The target was a NUDIX domain-containing protein from a Bacillota bacterium.

Target sequence: MVRVGFHPLDAVENERLKYAVIAAQEGQRWLFCRHRRRQTWEMPGGHREPGEDIRDTARRELWEETGACEAEMFPLCVYSVLGADGPGQTEPNYGMLFLARVSRREALPPSEIAEVRALPAPDGALPLPNTYPQIQPLLWERAVRAARRMDEPGA

Starting minibinder sequence: SDTPSDKKFRRILKKIVDKIERYVTKNATNKKKVEKVLKKVQKKRDAVKAIKNKTKNEEILLEALEKLVKFIKFAIQIMEDMNQ

Backbone model:
């Protein structure tokens, strides 16, 4: 069984963060990516490179996978995933979830991405079949909630 | 439209903003440290906002400071929500 947990932004050292995942909003729409070898969709994201700060991972992956070149980036939480790497997994994999407010995209650079779609999500549910159905719906729900909180007056 | 000098200023400013954002993120469970940063950034933003007939660099700086205030305020909101 896959277990997803959520933790403060400083819960683990940068070197332990394997992934950045970005809920990328462009106006009233959200950006989703389909990799060439898949029929399913996912939020922009990918692996941190050796020596890379996770915030730089998020900006790089967002650009590589959507062409977004101007965006406000907001880290939301560290997330943990246990059980996705099989029964021998003894430690969670950690990633960082971001909200992005994209103001400009350029042409999609060469990458494994076959298609990018900008879709409304009026009910807060993922609008497309997801590549990581035990993980990304939970990340998505949290990101949509955070986006709504950001738009509310006061806290 | 940006000149080469405007692009250089934006690049330097981006590095400074990135350092502040990393500090805030690294201290995401220390509300007092983050609130101190917010106050310092707000003071600078208010001073720049009050300048009459701003130069291009001063307008670029104001824009960056406004975004940074938004970032830090949201980081504080996330801290408060996670303490529930």
């Amino acid at each position: 069984m896959v277990r997803v947990g959520f933790h403060p932004l400083d819960a683990v050292e940068n070197e332990r963060l394997k992934y950045a995942v970005i809920a990328a909003q462009e106006g009233q729409r959200w950006l989703f990516c389909r990799h060439r070898r898949r029929q399913t969709w996912e939020m922009p994201g990918g692996h941190r490179e050796p020596g890379e700060d996770i915030r730089d991972t998020a900006r790089r992956e967002l650009w590589e996978e959507t062409g977004a070149c101007e965006a406000e980036m907001f880290p939301l939480c560290v997330y943990s995933v246990l059980g996705a790497d099989g029964p021998g997994q003894t430690e969670p994999n950690y990633g960082m979830l971001f909200l992005a407010r994209v103001s400009r995209r350029e042409a999609l650079p060469p990458s494994e991405i076959a298609e990018v779609r900008a879709l409304p999500a009026p009910d807060g549910a993922l609008p497309l079949p997801n590549t990581y159905p035990q993980i990304q719906p939970l990340l998505w729900e949290r990101a949509v909630r955070a986006a709504r909180r950001m738009d509310e007056p006061g806290a | 439209s940006d000149t080469p000098s405007d692009k250089k200023f934006r690049r330097i400013l981006k590095k400074i903003v990135d350092k502040i954002e990393r500090y805030v993120t690294k201290n995401a469970t220390n509300k007092k440290k983050v609130e101190k940063v917010l106050k310092k950034v707000q003071k600078k933003r208010d001073a720049v906002k009050a300048i009459k007939n701003k130069t291009k660099n001063e307008e670029i700086l104001l824009e960056a400071l406004e975004k940074l205030v938004k970032f830090i305020k949201f980081a504080i909101q996330i801290m408060e929500d996670m303490n529930q």

All structures and binding outcomes described here were predicted computationally, not measured.

The first design, F71W/F74A/A75I, improved predicted binding. In binder helix 3, W71 kept the packing against target F74 and P75 and added a hydrogen bond to the P75 backbone, which phenylalanine cannot donate. Binder A74 retained only M150 of the target residues its ring had covered, while I75 reached target L76. The pose shifted, and binder E21 lost its salt bridge to target R55. Moving bulk from position 74 to 75 may have seated the helix better, although no replacement was tested alone. This design became the parent.

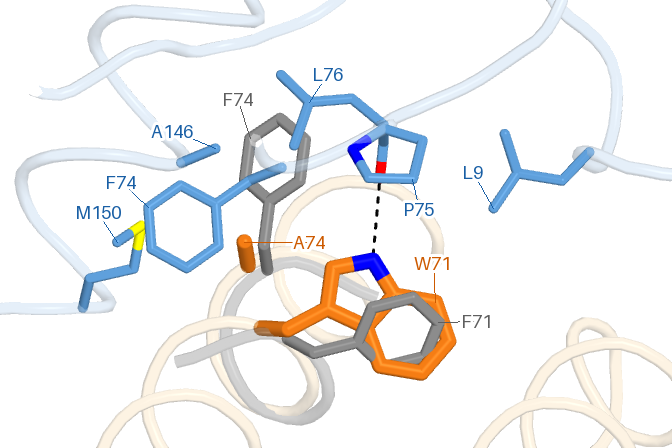
F74A and F71W near target F74, P75, L76 and M150, with the old binder laid onto the new pose (old side chains gray, new ones orange, target residues blue). The close-ups each come from a single predicted structure, whose polar contacts are dashed; some don't hold up in repeat predictions, and the text doesn't count them.

Q42G/E80R/D81E reduced predicted binding. Binder E80 and D81 had formed salt bridges with target R149 and R145, respectively. In the shifted pose, E81 paired with R149, and neither R80 nor G42 in helix 2 held a contact. An added positive charge probably suited this arginine-rich target helix poorly.

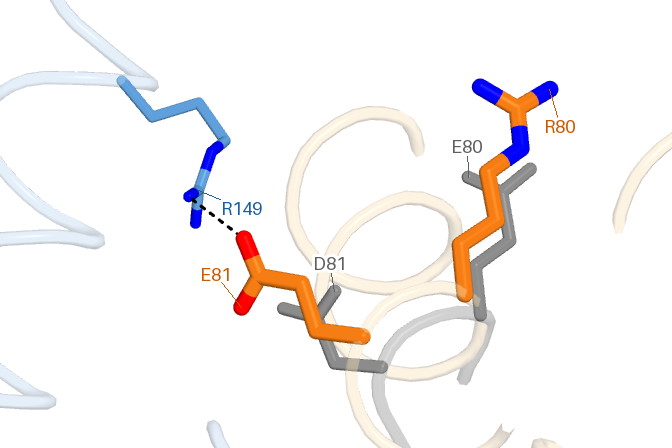
D81E and E80R beside target R149, with the old binder superimposed on the new pose.

K70R/I75V/I78R was expected to reduce affinity greatly. The binder could not be placed reliably, so its new contacts were unknown. Both isoleucines had rested against target L76, and shortening one while charging the other plausibly disrupted that hydrophobic patch.

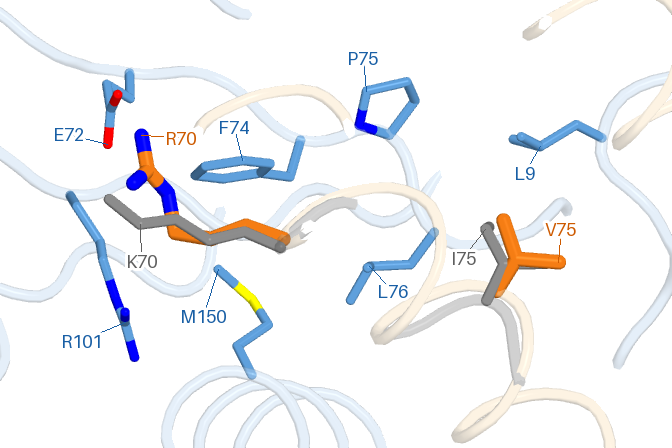
K70R and I75V laid onto the parent's pose, near target E72, F74, L76 and M150.

With Q42R/I75K/Q77S, predicted binding fell sharply. Binder R42 and K75 gained hydrogen bonds to the target backbone at A155 and L76, but K75 packed against target L9 instead of L76. Binder S77 kept only R149 of glutamine's target partners, losing R145 and A146. The new polar contacts apparently did not offset the lost packing.

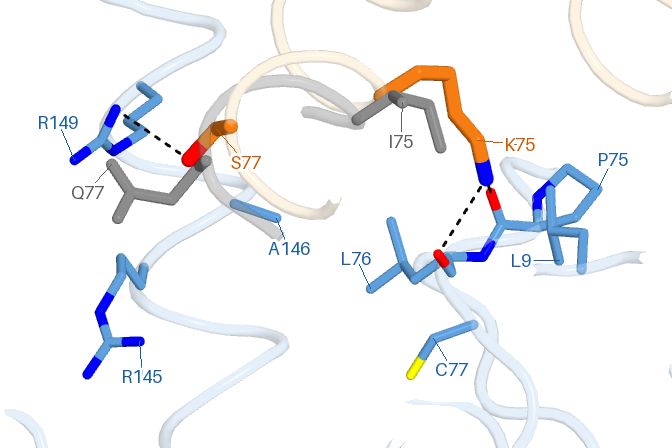
Q77S and I75K with target L9, L76, R145, A146 and R149.

K67Y/W71V/K73D strongly reduced predicted binding. Binder Y67 formed hydrogen bonds with target R59 and the M73 backbone, but V71 lost both the packing and the hydrogen bond at target P75. Binder D73 gave up lysine's contacts with target R149, M150 and E152. The pose also shifted, separating binder I75 from target L76.

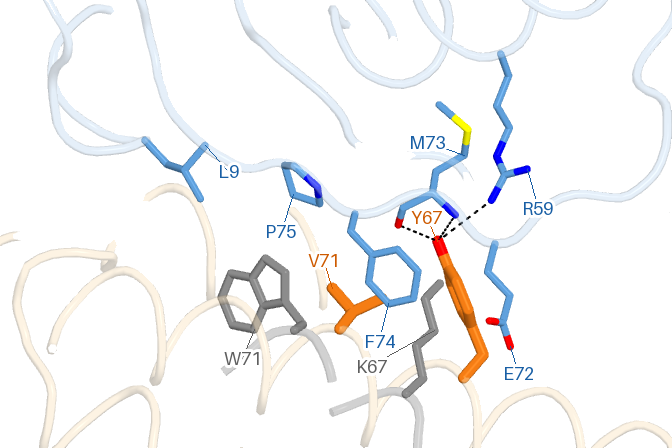
W71V and K67Y among target R59, E72, M73, F74 and P75.

A large drop in predicted affinity followed W71E/I75N/D81N. None of the new side chains engaged the target consistently, and the binder adopted a different pose. Polar groups were probably poor partners for the nonpolar target residues F74, P75 and L76, and neutral N81 could not keep the salt bridge to target R145.

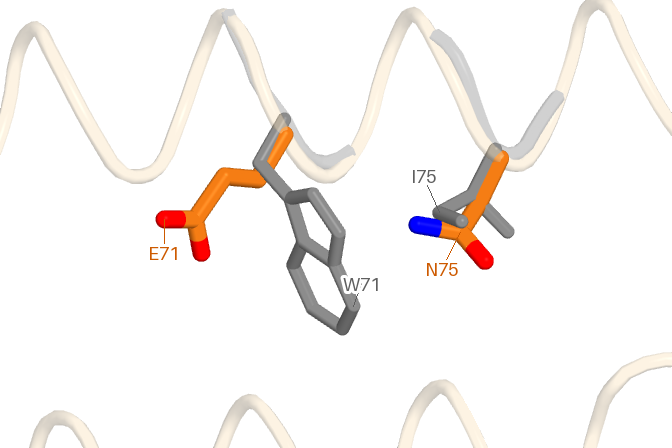
W71E and I75N, with the old binder laid onto the new pose and no target residue close enough to draw.

For K73F/I78A/D81N, predicted binding was much reduced. Binder F73 lay against target A155 in place of R149, M150 and E152, while A78 no longer reached target L76 and N81 only grazed target R145. The design thus shed both hydrophobic and charged contacts along helix 3, and their effects could not be separated.

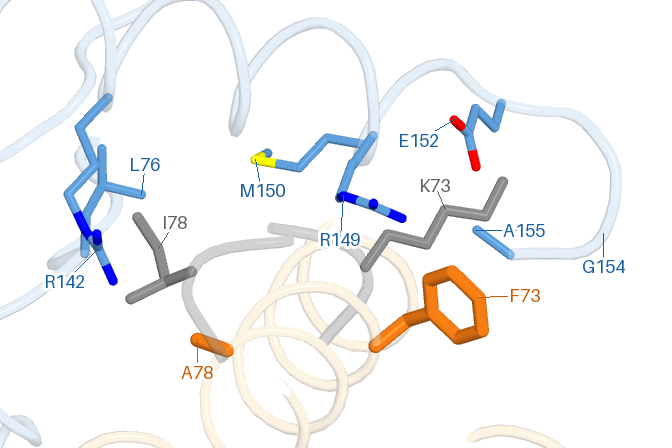
K73F and I78A with target L76, R149, M150, E152 and A155.

T25I/K67I/A74D greatly lowered expected affinity and yielded no dependable pose. In the parent, binder T25 in helix 1 had touched target L9 and D10, K67 had lain against target F74, and A74 against target M150. Burying an aspartate beside that methionine was one possible cause.

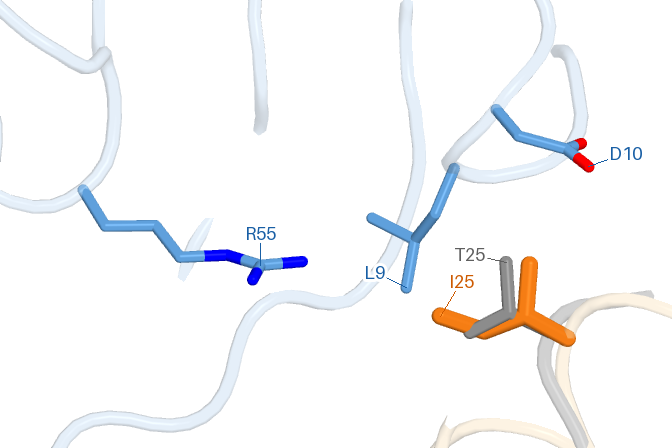
T25I overlaid on the parent's pose, near target L9, D10 and R55.

The replacements K70R/I76W/M82N markedly reduced predicted binding. Binder R70 bonded to the target backbone at M150 and E152 but lost lysine's salt bridge to E72 and packing against F74. Binder W76 found no lasting partner. In the loop after helix 3, N82 kept target F6 and gained a hydrogen bond to R142, but lost H7 and P8, suggesting that methionine filled this site better.

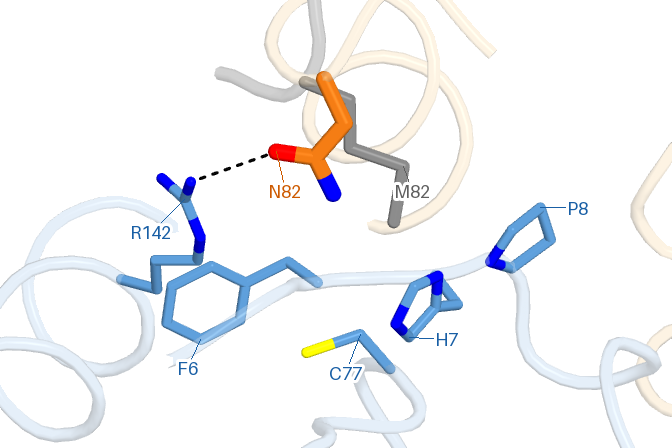
M82N beside target F6, H7, P8, C77 and R142.

K26N/K70R/E80M was expected to reduce affinity substantially. Binder R70 again kept target M150 while leaving E72 and F74, and M80 lost the salt bridge to target R149. Binder position 26 remained marginal. As in the preceding design, the pose shifted and binder K73 came away from target R149 and M150, possibly a consequence of the shared arginine.

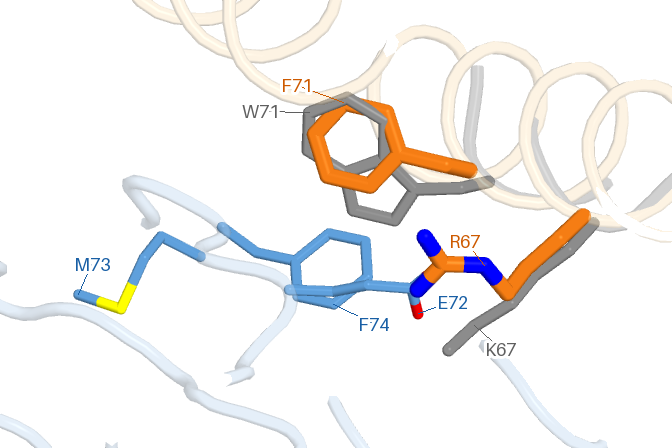
K70R with target E72, F74 and M150.

Predicted binding was reduced by F9V/Q77K/D81E. Binder position 9 stayed outside the interface, and K77 lost glutamine's packing against target R145 and A146. Binder E81 formed salt bridges with target R142, R145 and R149, but the pose shifted, parting binder K67 from target F74 and binder K70 from target E72. Extra charge pairs at one end of the helix seemingly did not compensate for these losses.

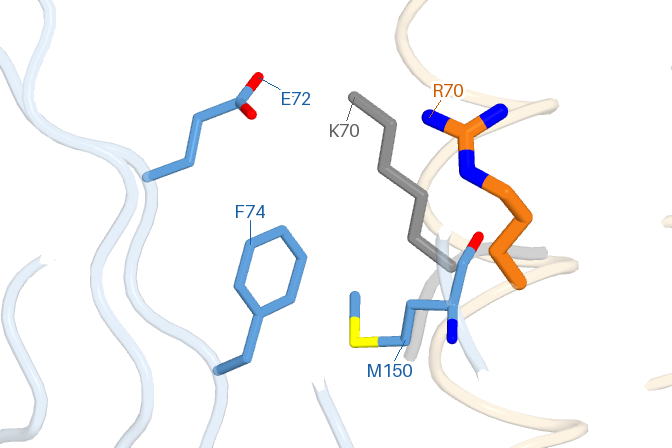

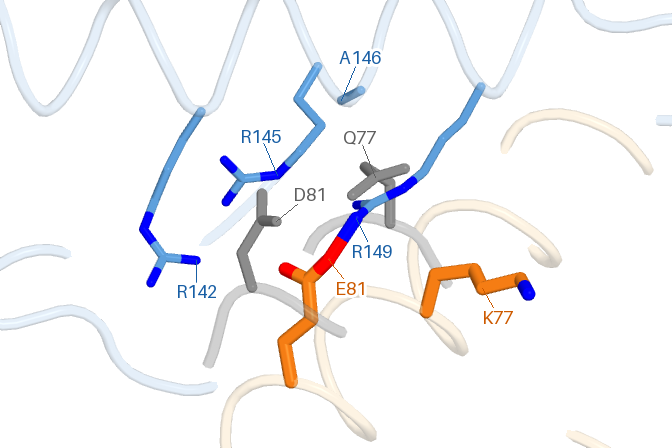

D81E and Q77K facing target R142, R145, A146 and R149.

K70L/Q77A/E80D was expected to enhance affinity. Binder L70 gave up the salt bridge to target E72 but still packed against target F74 and M150, nonpolar neighbors that should suit leucine. Binder A77 lay against target R145 and R149, and its backbone formed a hydrogen bond with R145. Binder D80 lost the salt bridge to R149, while A74 gained target A146. Close nonpolar packing may have outweighed the lost charge pairs. All three replacements were carried forward in the new parent.

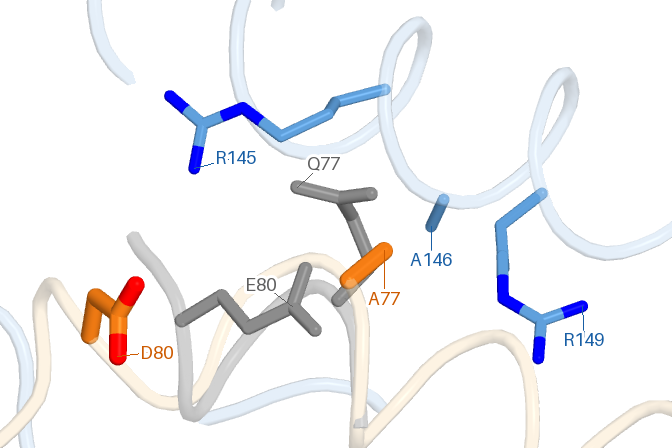
Q77A and E80D alongside target R145, A146 and R149.

Relative to this parent, E21W/K73N/Q84L reduced predicted binding. Binder W21 gained packing against target P75, and L84 made no persistent contact. Binder N73 removed a positive charge near target R149 but lost target M150 and the hydrogen bond to the E152 backbone. Lysine's reach may have been worth that repulsion.

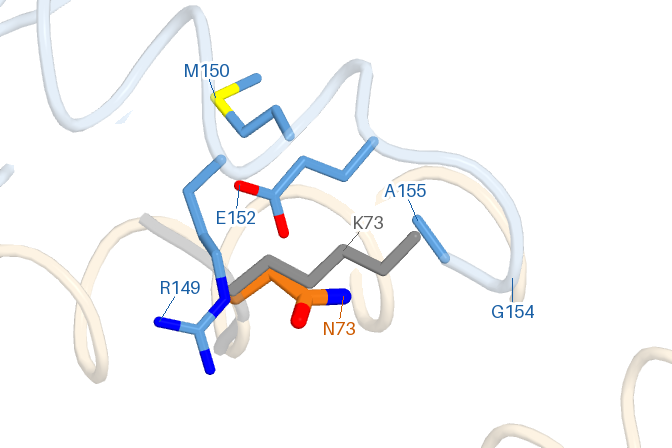
K73N near target R149, M150 and E152.

T25N/A77K/D81E caused a steep fall in predicted binding. No reliable complex emerged to explain it. In the parent, binder A77 had sat against target R145 and R149, where a long, positively charged side chain could have caused both crowding and repulsion.

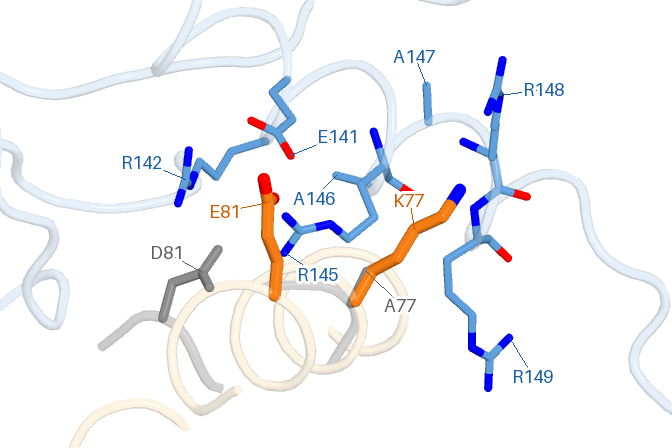
A77K and D81E placed on the parent's pose, near target R142, R145 and R149.

With A74V/A77K/D81E, expected affinity was far lower. Binder V74 kept target A146 and M150, K77 formed a salt bridge with target E152 but left R145, and E81 exchanged target R142 for R149. The pose shifted, and binder K67 and L70 both lost target F74. Together, the larger side chains may have levered helix 3 away from the target strand.

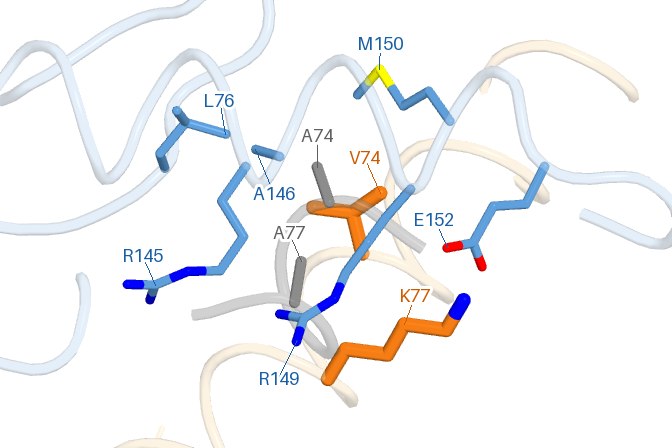
A74V and A77K among target R145, A146, R149, M150 and E152.

L38N/L70P/M82L reduced predicted binding. Binder N38 lost a marginal contact with target R149, P70 kept target M150 but lost F74, and L82 kept target F6, H7 and P8 but lost C77. Proline may also have distorted helix 3, consistent with the shift in pose.

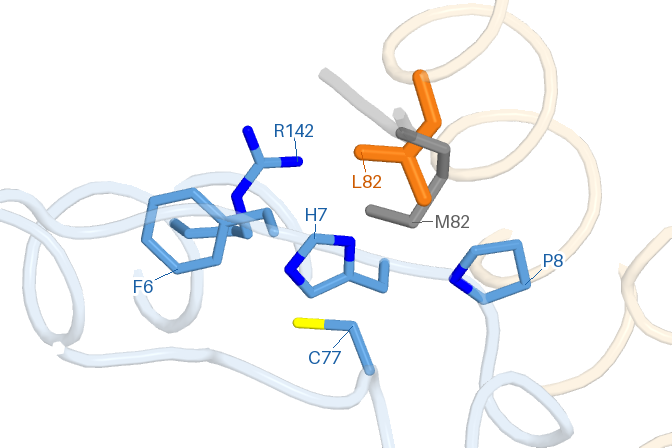
M82L with target F6, H7, P8 and C77.

Predicted binding was greatly reduced by A28R/K73Y/A74L, and the binder's placement became uncertain. In the parent, binder A28 had rested against target P8, and A74 against target A146 and M150. Larger residues may not have fitted at these sites, and tyrosine replaced a lysine that had bonded to the target backbone at E152.

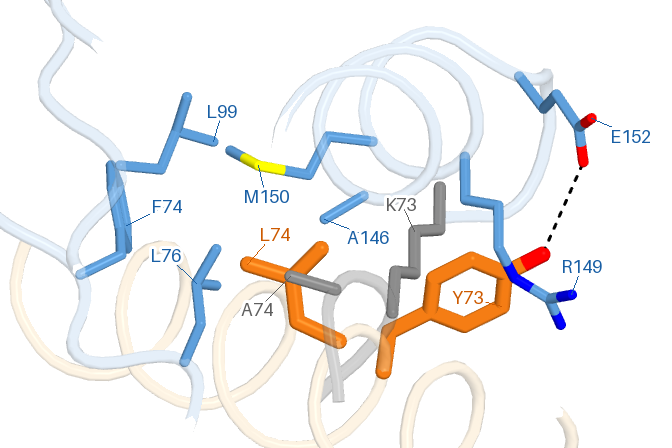
K73Y and A74L laid onto the parent's pose, near target L76, A146, R149, M150 and E152.

The best design overall carried K70L/F71W/F74A/A75I/Q77A/E80D. Its predicted binding was much improved over the start, and its interface was modelled with confidence.

Final sequence: SDTPSDKKFRRILKKIVDKIERYVTKNATNKKKVEKVLKKVQKKRDAVKAIKNKTKNEEILLEALEKLVLWIKAIIAIMDDMNQ

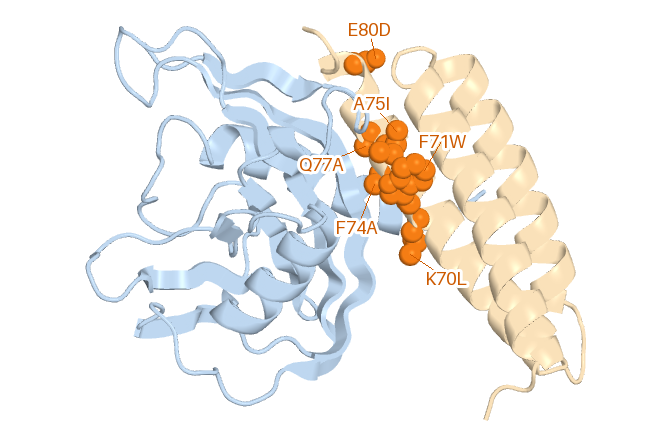
The final complex, with the target pale blue, the binder pale orange and side chains that differ from the start as orange spheres.

Because replacements always came in groups, preferences at single positions remained inferences. The predictions favored a nonpolar face on binder helix 3: L70 against target F74 and M150, W71 packing against and hydrogen bonding to target P75, and I75 and I78 over target L76. They favored alanine at binder positions 74 and 77, next to the target helix bearing R145, A146, R149 and M150. Around this core, binder K73 reached the target E152 backbone, D81 paired with target R142 and R145, and M82 covered target F6, H7, P8 and C77, while T25 and A28 met the target loop from P8 to D10. Designs fared worse when they included polar or charged residues at binder positions 71, 75 or 78, arginine or proline at 70, a residue larger than alanine at 74, lysine at 77, or replacements of K73, D81 or M82. Added salt bridges and hydrogen bonds did not improve predicted binding in designs that gave up this packing.